# Side-chain changes in a minibinder against Cas2

The starting design is a 64-residue minibinder that lays two helices against the CRISPR-associated protein Cas2 from Pseudomonadota, followed by a tail rich in acidic residues. All structures and binding effects described here are predicted, not measured.

Target sequence: MANNIFISYDLNTPGQNYNNLIEQIKNLGNWAHVQHSLWHVKSNLNATQIRDALLRHIDKNDNLVVIDTSNNAISWSNVSTAVAQHLNSTWNA

Starting binder: MSEEEEFKKAAKKFNKALRKLMKKGEFNKEAFKEIKKYQKELAKLLQQGGNFDFDDDDIFEFES

Predicted structure:
């Protein structure tokens, strides 16, 4: 059964071509472009799988968070150690 | 407020909280609380099956 996924990013390189990122998001499943930097998709992939697929298309300075509201899961890239530690301990608490 | 306006407001707050959480630094507890709150509200509104159109600054495009 497809999951309700929210994808948020912060793209920090002005002028860089992010078309491949957008194309990959659209290829995940039925999609809605909800805000400039926020997408909803229906996908059978989990949050970690989606993050890994999208990381190929962003820079190390970019930020990414993927939330699977169907399974209460989150994955991310490029957050501080403090944020990562709290998310790992509190997201499902 | 209409369901479309509710969805737009919740999505805006949700994404603002997500971007605050992504900023470098210490864990933003208030942003975390808002993320948990608005993901539930957004999921509820999507389950109701409403059609939502938004302005250019808050681009909504749906797969048809």

The binder's first helix crosses the target's strands around Phe6, Ser8, Leu38 and Ile67. The connecting loop and second helix meet the target's C-terminal region at His86, Leu87 and Trp91, and that helix continues toward target His40. Each variant is made from the parent sequence, meaning the best design at that point, and compared with it.

## 1. N15F

Predicted affinity decreases sharply with N15F. In the parent, Asn15 on the binder's first helix hydrogen-bonds to target Ser8 and Ser37 and rests against Leu38. The variant cannot be placed reliably, plausibly because phenylalanine adds bulk while offering nothing to those hydroxyls.

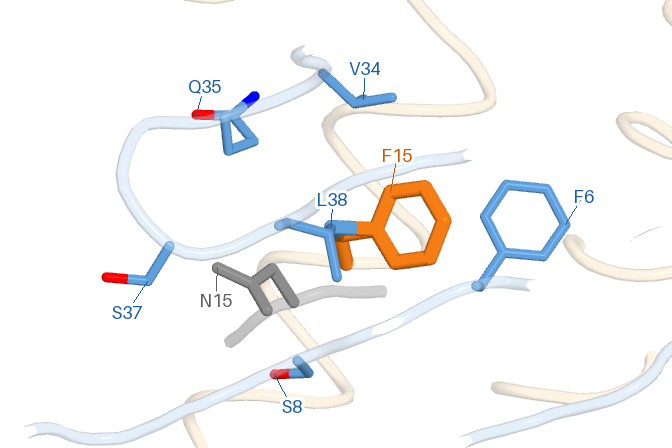
N15F is shown with the old side chain in gray, the new one in orange, and target residues, including Ser8, Ser37 and Leu38, in blue. Throughout, dashed lines are the polar contacts of just the one model drawn; some don't hold up in repeat predictions, and the text doesn't count them.

## 2. L21E

L21E scores far below the parent sequence. Binder Leu21, on the first helix, sits against target Val83 and Leu87. With glutamate there, no dependable binding mode emerges, probably because desolvating a charge against this hydrophobic patch is costly.

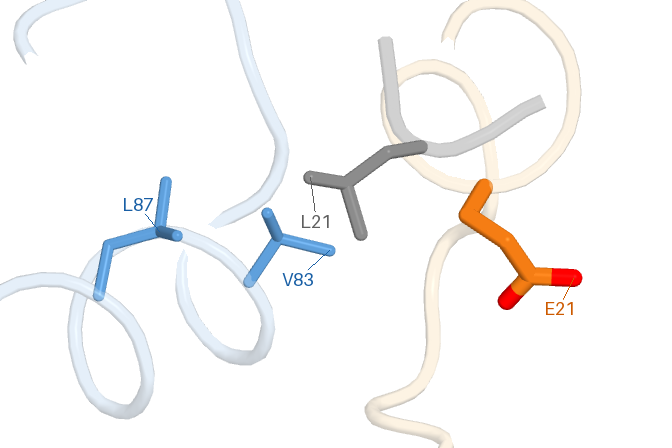
L21E is shown beside target Val83 and Leu87.

## 3. A11E

The A11E variant is predicted to bind much more weakly. Ala11, on the binder's first helix, only grazes target Val34, Gln35 and Leu38, yet the variant's placement is uncertain. Light contact need not mean spare room, and a long, charged side chain may not fit here.

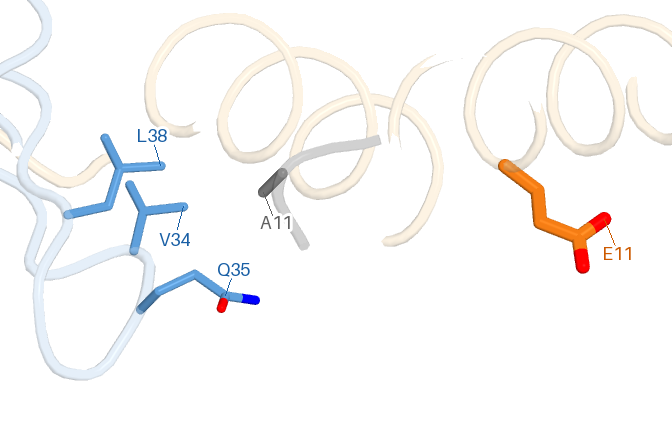
A11E is overlaid on the earlier design's pose, near target Val34, Gln35 and Leu38.

## 4. L18I and E63N

Predicted affinity increases with L18I and E63N, and this variant becomes the parent sequence. On the first helix, binder Ile18 keeps leucine's contact with target Ser8 and adds Val65 and Ile67. In the tail, Glu63 has no consistent partner, whereas Asn63 meets target Asn30 and Trp31 and hydrogen-bonds to the Trp31 backbone. Binder Met22 loses target Leu64. Better hydrophobic fit, an attached tail or both could explain the gain.

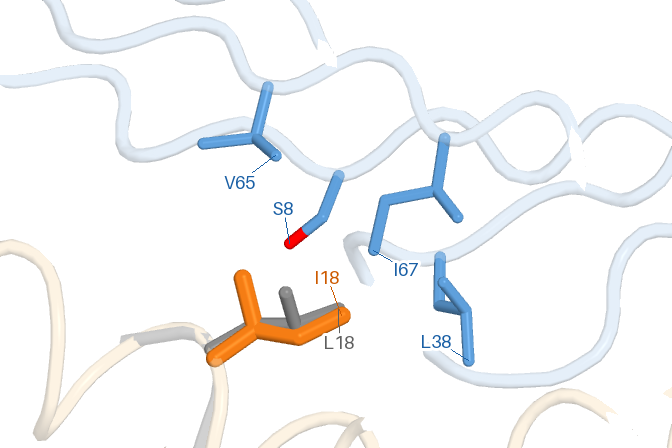
L18I is shown among target Ser8, Leu38, Val65 and Ile67.

## 5. G25W

G25W scores below the parent sequence. This binder loop position hydrogen-bonds to target Ser80 through its backbone with either residue. Elsewhere, binder Asp53 gains target His33, but binder Asn15 loses its bonds to Ser8 and Ser37, and Arg19 leaves target Asp10. The large ring finds no new partner and may disturb the seating of the first helix.

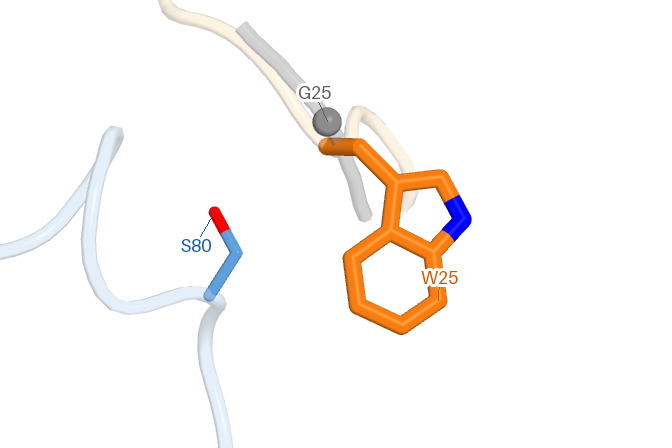
G25W is shown next to target Ser80.

## 6. F52P

With F52P, the binder is predicted to bind more tightly, and the change is carried forward. Phe52 in the binder's tail has no lasting contact, while Pro52 rests against target His40. The binder repositions, bringing its Ala11 against target Val34, and its Asn63 loses packing against target Trp31. Proline restricts the backbone, which may hold the tail on a useful path.

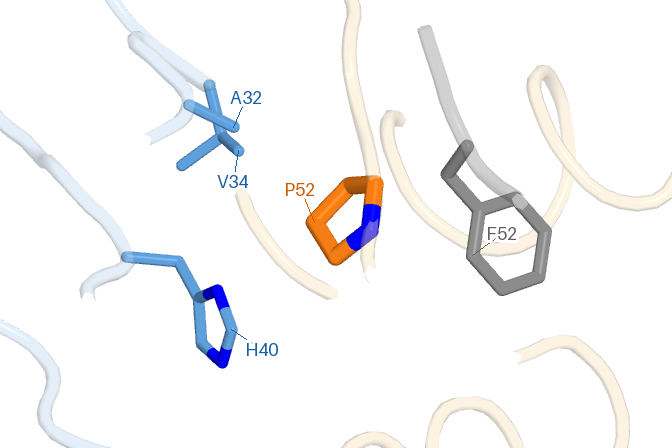
F52P is shown near target Ala32, Val34 and His40, with the old binder overlaid on the new pose.

## 7. K12R and Q47N

Predicted affinity is essentially unchanged by K12R and Q47N, so neither is kept. Binder position 12, on the first helix, contacts target Gln35 as either lysine or arginine. Position 47, on the second helix, has no regular partner before or after. Both changes preserve the side chain's general chemistry.

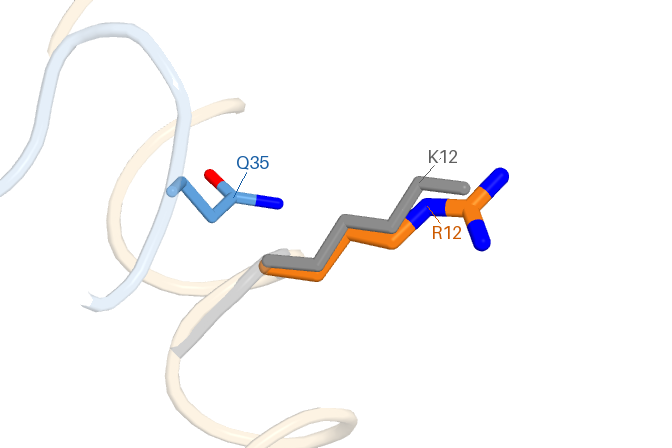
K12R is shown beside target Gln35.

## 8. F27A

F27A scores far below the parent sequence. In the binder's connecting loop, alanine still touches target His86, as phenylalanine does. However, the binder moves, losing the contact from its Ala11 to target Val34 and the hydrogen bond from its Gln39 to target Asn72. The ring may brace the binder in a way that a methyl group cannot.

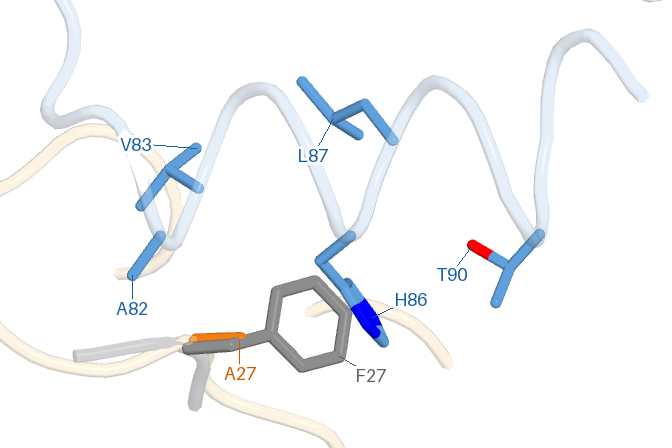
F27A is shown with target Ala82, Val83, His86, Leu87 and Thr90.

## 9. F32I

A large decrease in predicted affinity follows F32I. Phe32, on the binder's second helix, lies against target Leu87, Thr90 and Trp91, and isoleucine trades Thr90 for His86. Binder Arg19 also rearranges, losing its bond to target Ser8 but gaining others, including a salt bridge to Asp10. A broad aromatic face probably fills the site by Trp91 better than a branched chain.

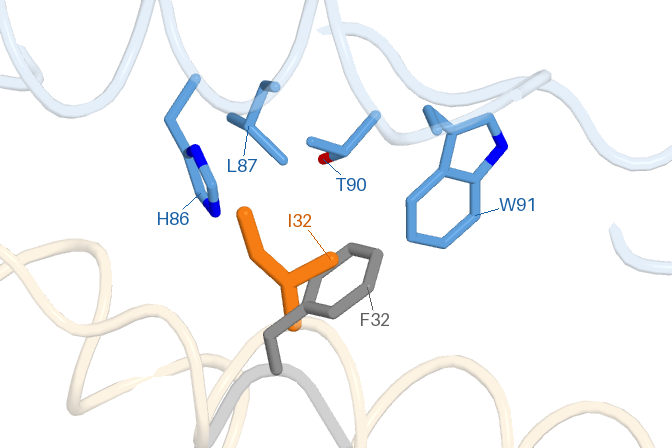
F32I is shown against target His86, Leu87, Thr90 and Trp91.

## 10. F32I and I59V

Combining F32I with I59V also scores far below the parent sequence. Binder Ile32 now reaches only target His86 and Leu87, giving up Thr90 and Trp91. In the tail, Val59 loses isoleucine's faint contact with target His33. F32I alone already produces a large drop, so this says little about I59V.

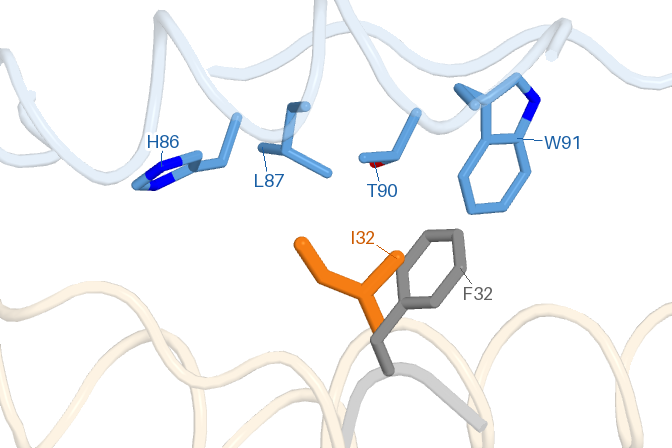
F32I is shown in this variant with target His86, Leu87, Thr90 and Trp91.

## 11. N15H and F54E

The variant with N15H and F54E is predicted to bind far more weakly. Binder His15 touches target Gln35, Ser37 and Leu38 and bonds to the Ser37 backbone, but lacks asparagine's bond to Ser8. The binder shifts, and its Arg19 also lets go of Ser8. Tail position 54 has no stable contact either way. The contacts suggest N15H, though this pair cannot separate the effects.

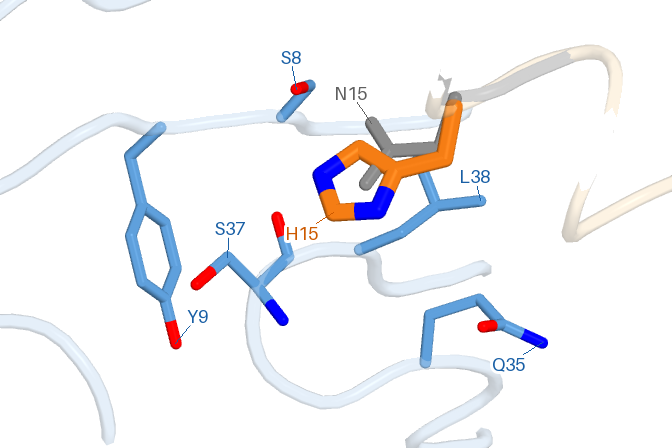
N15H is shown among target Ser8, Tyr9, Gln35, Ser37 and Leu38.

## 12. F27V and K36M

Predicted affinity decreases with F27V and K36M. Binder Val27 keeps target His86 and adds Ala82 and Val83 as the binder resettles. On the second helix, Met36 still lies against target Trp91 but lacks the amine with which lysine bonds to Asn72 and the Trp91 backbone. Losing either the ring or those bonds could be responsible.

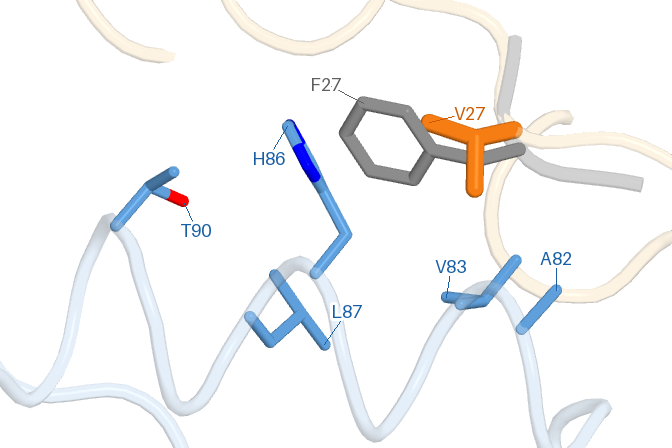
F27V is shown near target Ala82, Val83 and His86.

## 13. F7H and I18L

Together, F7H and I18L score far below the parent sequence. Phe7, early in the binder's first helix, covers target Phe6 and Val34, whereas the more polar histidine holds neither. Restoring binder Leu18 leaves only glancing contacts with target Ser8, Leu38, Val65 and Ile67, and the binder shifts. Packing loosens at both sites, so both may contribute.

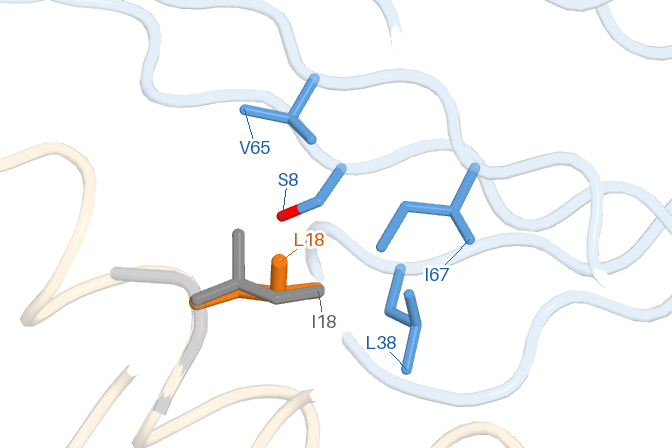
I18L is shown with target Ser8, Leu38, Val65 and Ile67.

## 14. L21K and Q39S

Predicted affinity decreases steeply with L21K and Q39S. In the parent, binder Leu21 contacts target Leu87, while Gln39 on the second helix meets target Thr69 and Trp91 and bonds to Asn72. The variant yields no trustworthy complex. As with L21E, a charge may be unwelcome at position 21, and serine may be too short to replace glutamine.

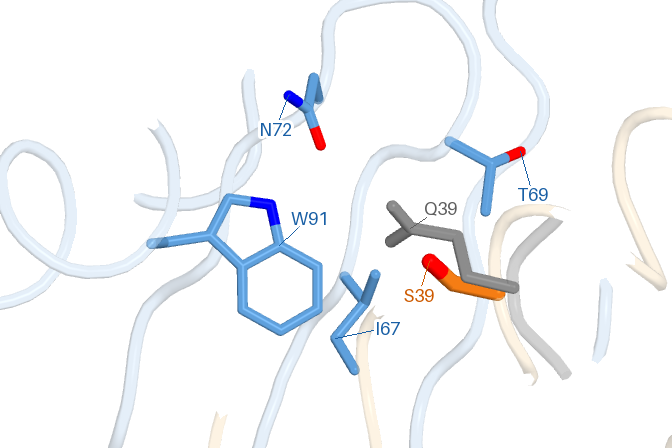
Q39S is shown near target Ile67, Thr69, Asn72 and Trp91.

## 15. F27H and N51F

With F27H and N51F, the binder is predicted to bind more weakly. Its His27 fails to hold target His86, and Phe51 in the tail exchanges asparagine's contact with target Lys42 for a light brush against Ala32 and His40. The binder also moves. A polar ring may be a poor substitute for Phe27, but N51F could share the blame.

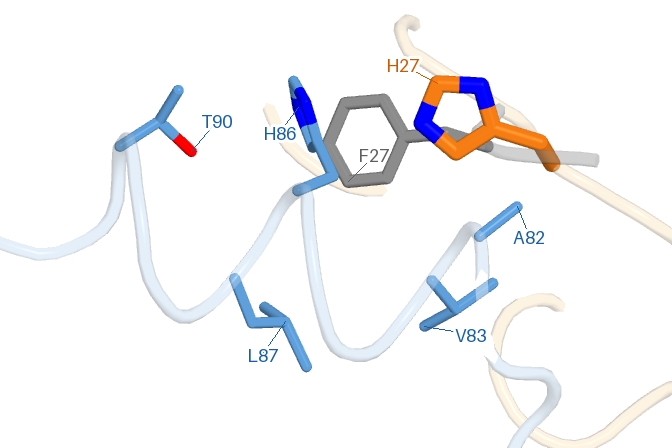
F27H is shown beside target Val83, His86 and Leu87.

## 16. N15H

N15H alone scores far below the parent sequence. Binder His15 touches target Gln35, Ser37 and Leu38 without asparagine's hydrogen bonds. Binder Arg19 loses target Ser8 and Tyr9 while gaining a salt bridge to Asp10. F54E is therefore not needed for a drop like that of variant 11. Taken with N15F, this suggests that the site favors a compact amide over a ring, even a polar one.

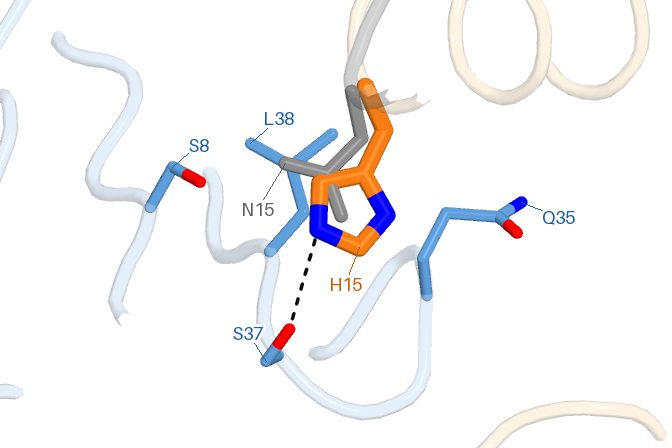
N15H is shown with target Ser8, Gln35, Ser37 and Leu38.

## 17. N51Q and D58L

Predicted affinity decreases greatly with N51Q and D58L. In the parent's tail, Asn51 contacts target Lys42, while Asp58 has no persistent partner. The variant has no reliable placement, and these sparse contacts do not explain so large a loss.

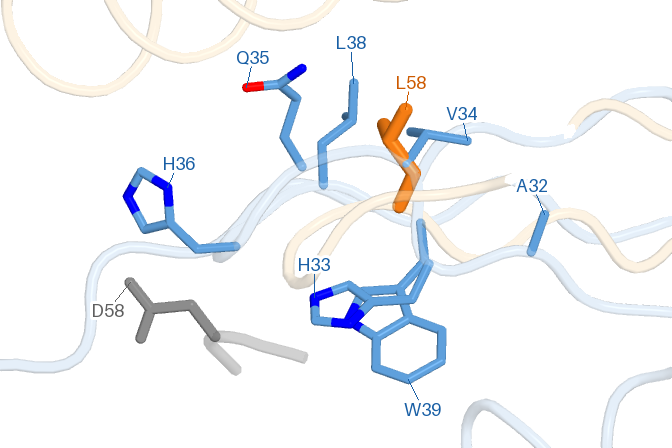
D58L is overlaid on the earlier design's pose, near target residues including His33, Val34 and His36.

## The final design and what Cas2 wants

The best design is variant 6, carrying L18I, F52P and E63N. It scores far above the starting design, and its interface is predicted with confidence.

Final binder: MSEEEEFKKAAKKFNKAIRKLMKKGEFNKEAFKEIKKYQKELAKLLQQGGNPDFDDDDIFEFNS

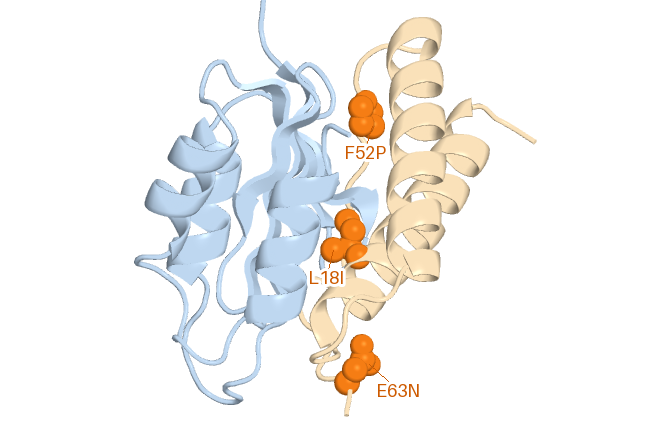
The final complex shows the target in pale blue and the binder in pale orange, with the L18I, F52P and E63N side chains as orange spheres.

The predictions favor a hydrophobic first-helix face, with binder Phe7, Phe14 and Ile18 covering target Phe6, Val34, Val65 and Ile67. Within that face, they favor a small Ala11 and an Asn15 that bonds to target Ser8 and Ser37.

Against the target's C-terminal region, they favor nonpolar Leu21 and the rings of Phe27 and Phe32 on the binder. Binder Lys36 and Gln39 add hydrogen bonds to target Asn72, though neither is tested alone. In the binder's tail, Pro52 helps on its own, while Asn63 shares its evidence with Ile18.

The predictions argue against charge at binder position 21, glutamate at 11, rings at 15, tryptophan at 25, and smaller side chains at 27 or 32.